# Varying a minibinder against Rickettsia RC0915

The starting design is a 69-residue minibinder with four helices, and its target is RC0915, an uncharacterized protein from Rickettsia conorii. All structures and binding outcomes here are computed, not measured.

Target: MSVQNICSTKAYDMLISNDNAFLVDVRTREEWQQVGIPHLDNKNKVIFLSWQLNKDFEDNFLSIVNDKIHAIIFFLCRSGYRSFIAANFITNIGYKNCYNISDGFEGNNQDKGWKQNNLPWQF

Starting binder: QISAKSYFLHMKNTLKEKFGLSDKLAKAIVKIYMKGGGDPEDAKKKILADFSNTTEEQLDKAFDEIDRR

Predicted starting complex, target first:
């Protein structure tokens, strides 16, 4: 598995400059409510789909993204770990342009993440 | 920077340090989580079938810990 890692600031630039780019937030509902969520002007580009041993992850992803196998898809979680696994999972089912936002929403030991980089977000 | 290897080692070591799990059990938990998209009840059932030194409650706590990353 060799999904590309990308930092949140670069992912954001690509999301706002490409109509065919989407953000999948794989955090839990509790995290969405308590920590906040990423914001894009086009709300249709943001997909909320928990990874947390979700037996329906593939089917729900396909129902939302359909046959857009060429879409650029950025996966986001808290610190880049869950989203790495989710991105590789979706890559393995045929989506060739998946990226892991490796600094996550809240950052990690190496980078600040979506919120601390002052990228748009809301409760 | 995040690879399959670094993810695996980080999560395995986290489970061993936080919950005192054996290396073998921690590996099994992380491997099944990495496959993704699975039914949580099936995942627990597979691990409980192979390991007598754990419980459903311990597995729930371990999966919750991985889900915080």
């Amino acid at each position: 598995m060799s999904v590309q890692n990308i930092c949140s600031t670069k992912a954001y630039d690509m999301l706002i400059s490409n109509d065919n780019a989407f953000l999948v937030d794989v955090r839990t509902r509790e995290e969405w409510q308590q920590v906040g969520i990423p914001h894009l002007d086009n709300k249709n580009k943001v997909i909320f789909l928990s990874w947390q041993l979700n037996k329906d992850f593939e089917d729900n992803f396909l129902s939302i993204v359909n046959d857009k196998i060429h879409a650029i898809i950025f996966f986001l979680c808290r610190s880049g770990y869950r989203s790495f696994i989710a991105a590789n999972f979706i890559t393995n089912i045929g989506y060739k342009n998946c990226y892991n936002i490796s600094d996550g929403f809240e950052g990690n030991n190496q980078d600040k993440g979506w919120k601390q980089n002052n990228l748009p977000w809301q409760f | 920077q995040i690879s399959a290897k670094s993810y695996f080692l980080h999560m395995k070591n986290t489970l061993k340090e936080k919950f005192g799990l054996s290396d073998k059990l921690a590996k099994a938990i992380v491997k099944i989580y990495m496959k993704g998209g699975g039914d949580p009840e099936d995942a627990k059932k597979k691990i409980l079938a192979d390991f007598s030194n754990t419980t459903e409650e311990q597995l729930d706590k371990a999966f919750d810990e991985i889900d915080r990353r």

The binder's I2, Y7, H10 and M11 gather around the target's Y81, with M34 resting on nearby target I85. A second cluster, binder Y33, P40 and F63, surrounds L53 in a target loop. The binder's last three residues hydrogen-bond to the target between R78 and R82.

Each design is compared with the template, the best design so far.

## D39S, P40R and R69I

The changes are D to S at position 39, P to R at 40 and R to I at 69. D39 grazes target K55, P40 rests on target L53, and R69 hydrogen-bonds to target S79 and Y81.

The design ranks better and becomes the template. S39 settles against K55, R40 keeps L53, and I69 still bonds to S79 and leans on Y81. Closer packing at K55 may contribute, but no single change can take the credit.

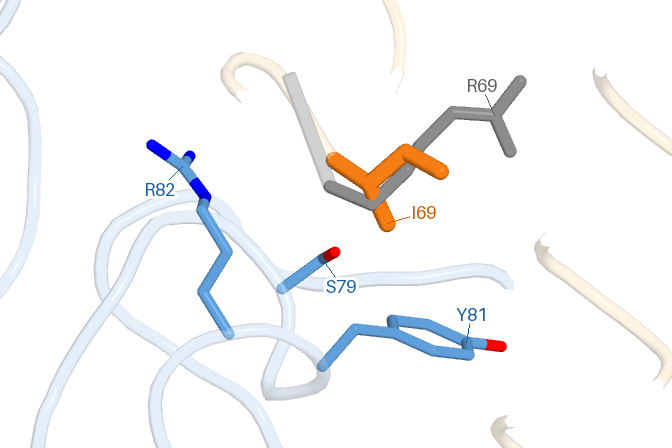
R to I at position 69 beside target S79, Y81 and R82, with the old side chain gray, the new one orange and target residues blue. Throughout, dashed lines are the polar contacts of just the one model drawn; a bond that most other predictions lack is treated as absent in the text.

## K27E, K35L and K46M

Next come K to E at position 27, K to L at 35 and K to M at 46. Only K35 reaches the target, brushing F89.

Together they are predicted to destabilize the complex greatly, and no reliable pose emerges. The binder loses considerable positive charge, but the old contacts do not explain the drop.

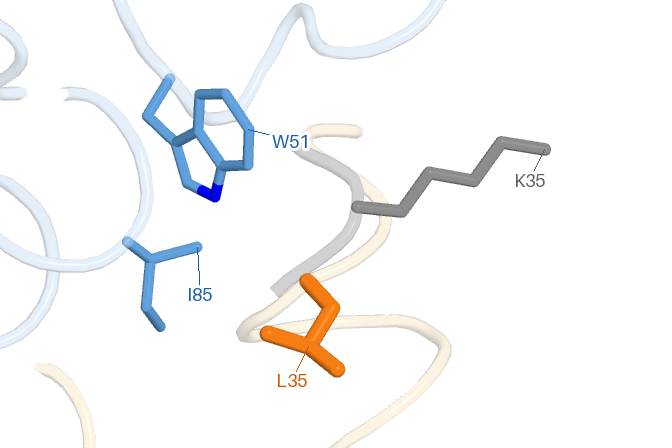
K to L at position 35, with the old binder laid onto the new pose and target W51 and I85 drawn.

## G37I

G to I at position 37 adds a branched side chain to a loop that skims target K55 and F89.

The ranking hardly moves, so glycine stays. Isoleucine only brushes F89, apparently burying little of its added surface.

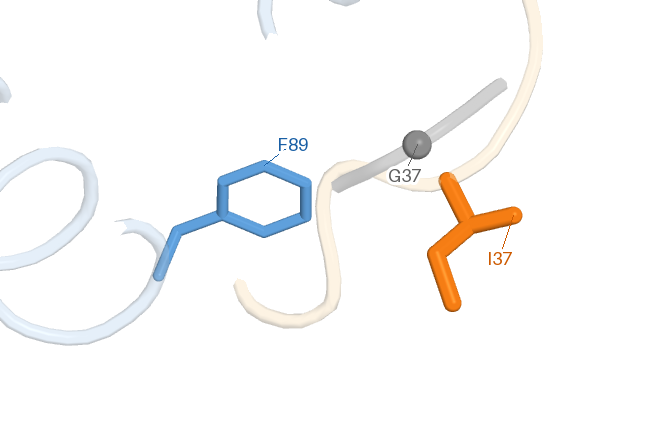
G to I at position 37, near target F89.

## I69H

I to H at position 69 alters the terminal residue, which bonds to target S79 and lies against Y81.

This design ties with the template and is set aside. Histidine keeps both contacts and adds backbone hydrogen bonds with target Y81 and R82, without a clear predicted benefit.

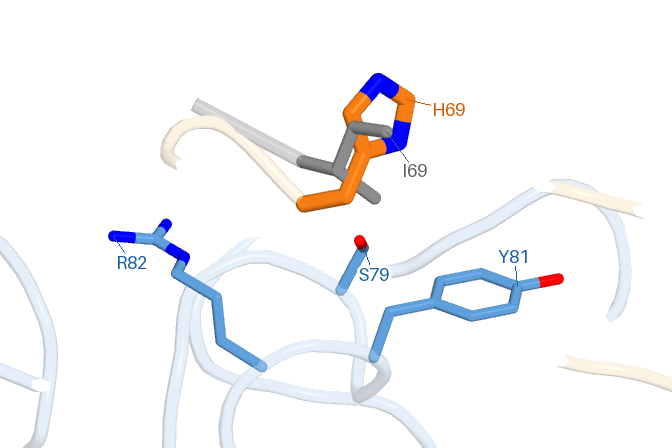
I to H at position 69, with target S79, Y81 and R82.

## S3T

S to T at position 3 adds a methyl group to a residue in faint contact with target F84.

The change is expected to help slightly and is carried forward. T3 has no lasting contact with the target, so any benefit may be indirect, perhaps from a branched side chain stiffening the loop.

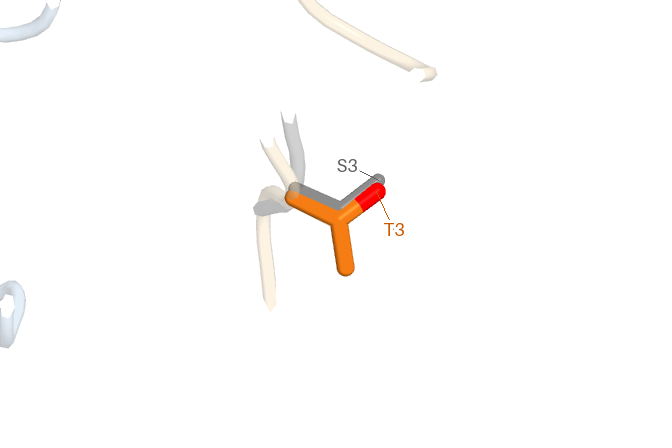
S to T at position 3, with no target residue close enough to draw.

## F63I

F to I at position 63 replaces an aromatic ring that presses against target L53.

It probably hurts the ranking, and phenylalanine is kept. Isoleucine scarcely reaches L53, suggesting that this spot needs length as well as hydrophobicity.

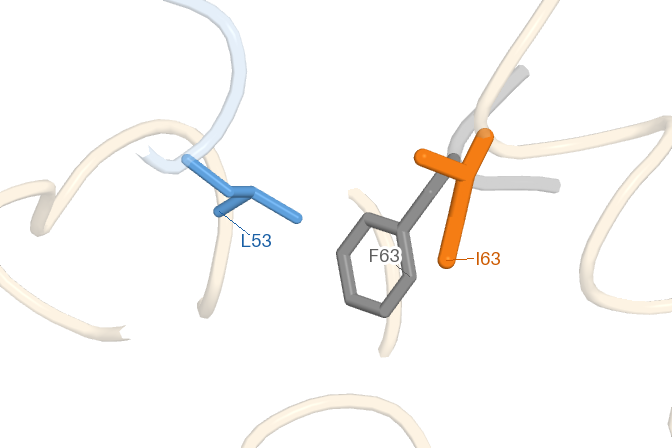
F to I at position 63, beside target L53.

## M34F, F63T and D67Y

This design combines M to F at position 34, F to T at 63 and D to Y at 67. On the target, M34 touches I85, F63 covers L53, and D67 meets Q52 while making a backbone hydrogen bond to R82.

It ranks far worse, with no dependable pose. A small polar threonine may leave L53 exposed, and the new rings may crowd their neighbours, but these effects cannot be separated.

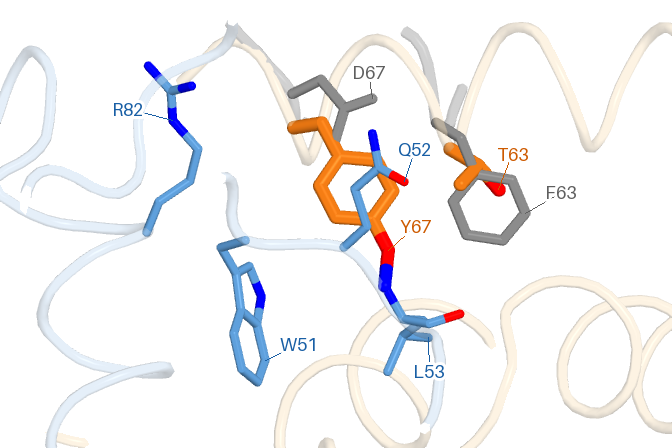
D to Y at position 67 and F to T at 63, with target W51, Q52, L53 and R82.

## I32W, G37F and I69W

Three aromatics arrive: I to W at position 32, G to F at 37 and I to W at 69. I32 grazes target L53, G37 skims target K55 and F89, and I69 holds target S79 and Y81.

The predicted effect is neutral, and the template stands. W32 and F37 stay at the fringe, while W69 engages the same partners as isoleucine. The extra bulk seems to find little to grip.

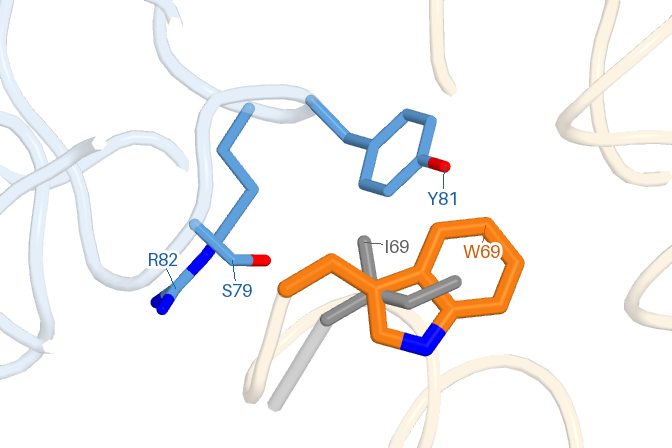
I to W at position 69, with target S79, Y81 and R82.

## Q1T, H10W and R40W

Here the changes are Q to T at position 1, H to W at 10 and R to W at 40. Q1 brushes target N5, while H10 and R40 sit against target Y81 and L53, respectively.

The combination is expected to hurt badly, and the binder cannot be placed with confidence. Tryptophan may be too large for either cluster, though no change is tested alone.

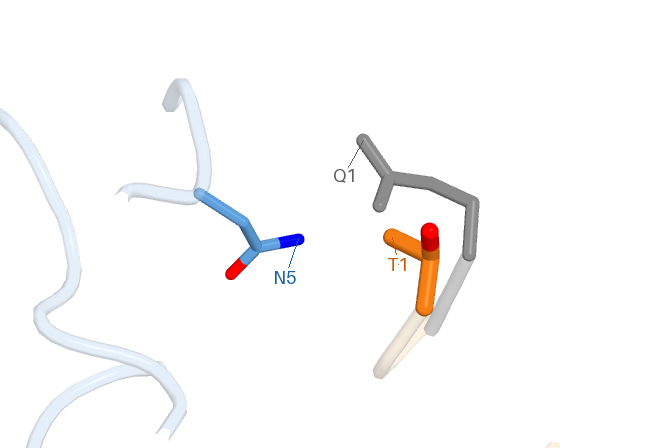
Q to T at position 1, near target N5.

## I69T

I to T at position 69 puts a smaller, polar residue where isoleucine meets target S79 and Y81.

The design ranks about level, so isoleucine remains. Threonine keeps both partners and adds backbone bonds to them. Reliance on the backbone could explain why histidine, tryptophan and threonine are all tolerated here.

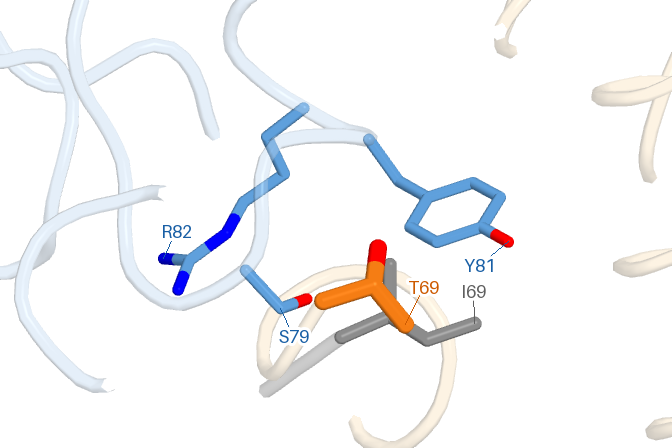
I to T at position 69, with target S79, Y81 and R82.

## Y7A

Y to A at position 7 removes a ring that lies against target Y81 and F84 and hydrogen-bonds to target N5 and N100.

This is predicted to stabilize the complex greatly, and the design becomes the template. Alanine only grazes Y81, but binder I2 now nestles against target G80, Y81 and F84. The tyrosine may have hindered a close fit, although I2 gains the same contacts in designs that merely tie, so they cannot be the whole explanation.

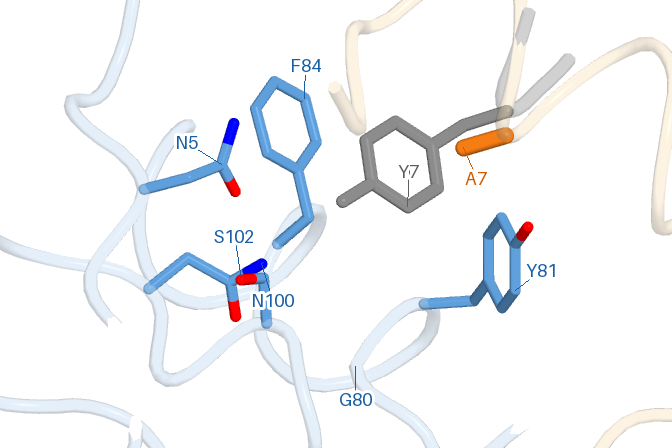
Y to A at position 7, with target N5, G80, Y81, F84, N100 and S102.

## A7M

A to M at position 7 lengthens a side chain that hardly reaches target Y81.

The ranking holds steady, and alanine stays. Methionine contacts target Y81, F84 and I85 for no net gain. Its flexible chain may fit where a rigid tyrosine sits poorly.

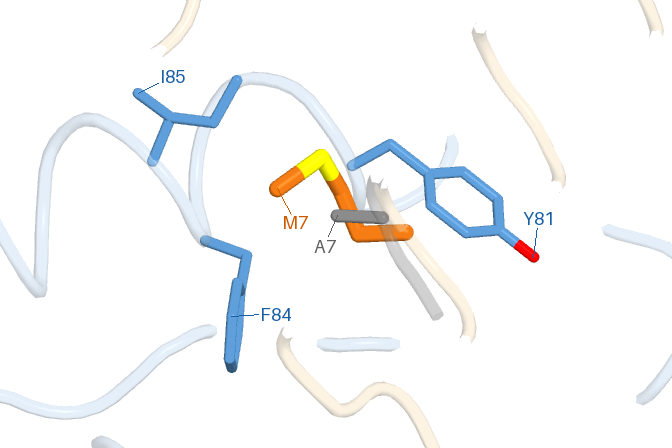
A to M at position 7, with target Y81, F84 and I85.

## A43W

A to W at position 43 enlarges a residue in the third helix that lightly touches target L53.

The design ranks worse and is dropped. Tryptophan still only skims L53, while binder M11 loses its contact with target R82 and binder I69 its bond to target S79. The bulky ring may shift the binder's helices.

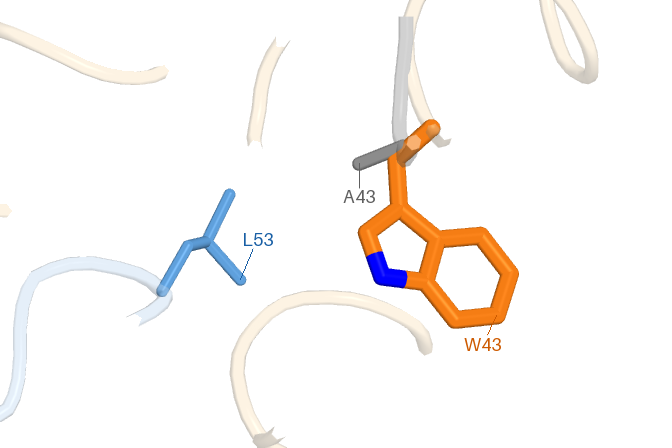
A to W at position 43, beside target L53.

## A4M, S39M and R68W

The changes are A to M at position 4, S to M at 39 and R to W at 68. On the target, A4 brushes F84, S39 rests on K55, and R68 makes a backbone hydrogen bond to R78.

No real difference is predicted, and the template is retained. M4 reaches target F84, I85 and N88, M39 keeps K55, and W68 adds target E30, E31 and V35. Binder Y33, however, loses target L53 and I85, which may cancel the gains.

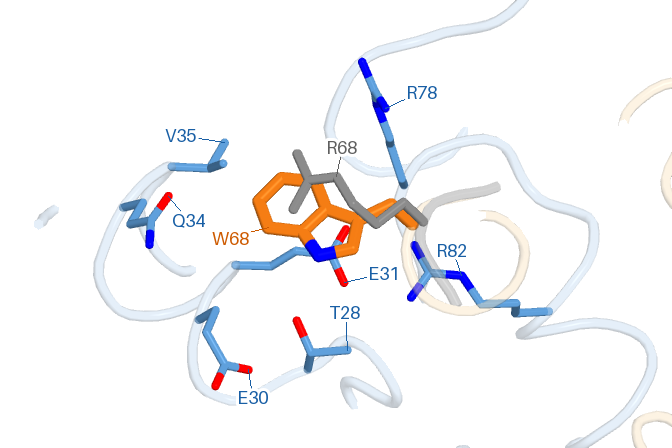
R to W at position 68, with target residues including E30, E31, V35 and R78.

## G37N, G38T and D67N

This design makes G to N at position 37, G to T at 38 and D to N at 67. G37 skims target K55 and F89, G38 bonds to the K55 backbone, and D67 engages target Q52 and R82.

It ranks alongside the template and is not adopted. N37 bonds to target E58 and leans on F89, T38 bonds to target N54 instead, and N67 keeps both partners. Binder I69 loses its bond to target S79, so gains and losses may balance.

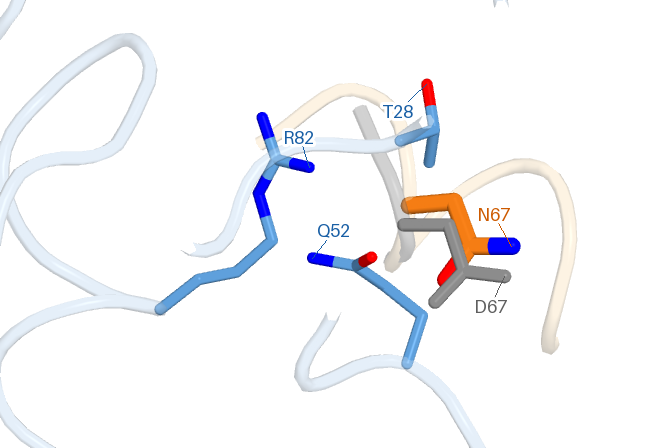
D to N at position 67, with target T28, Q52 and R82.

## The best design and what the target wants

The best design carries S3T, Y7A, D39S, P40R and R69I. It ranks far better than the start, with a confidently predicted interface.

Final binder: QITAKSAFLHMKNTLKEKFGLSDKLAKAIVKIYMKGGGSREDAKKKILADFSNTTEEQLDKAFDEIDRI

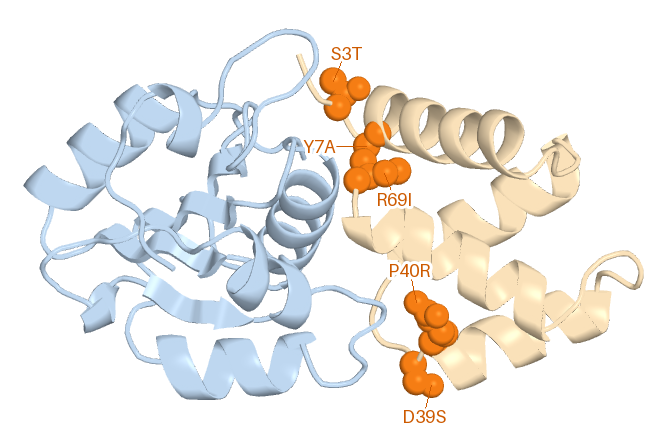
The final complex, with the target pale blue, the binder pale orange and side chains that differ from the start as orange spheres.

The predictions favor snug, largely hydrophobic packing on two target patches. Binder I2, H10, M11 and M34 cover the surface formed by Y81, F84 and I85, where position 7 does better with small alanine or flexible methionine than with tyrosine. Binder Y33, R40 and F63 enclose target L53, and position 63 probably needs the reach of its ring.

Backbone hydrogen bonds from binder positions 38 and 67 to 69 secure the edges, and position 69 accepts varied side chains. Extra contacts at the rim bring no clear predicted gain. The rankings argue against tryptophan at 43 and, less specifically, against replacing the three lysines together or making several drastic size changes within the two clusters.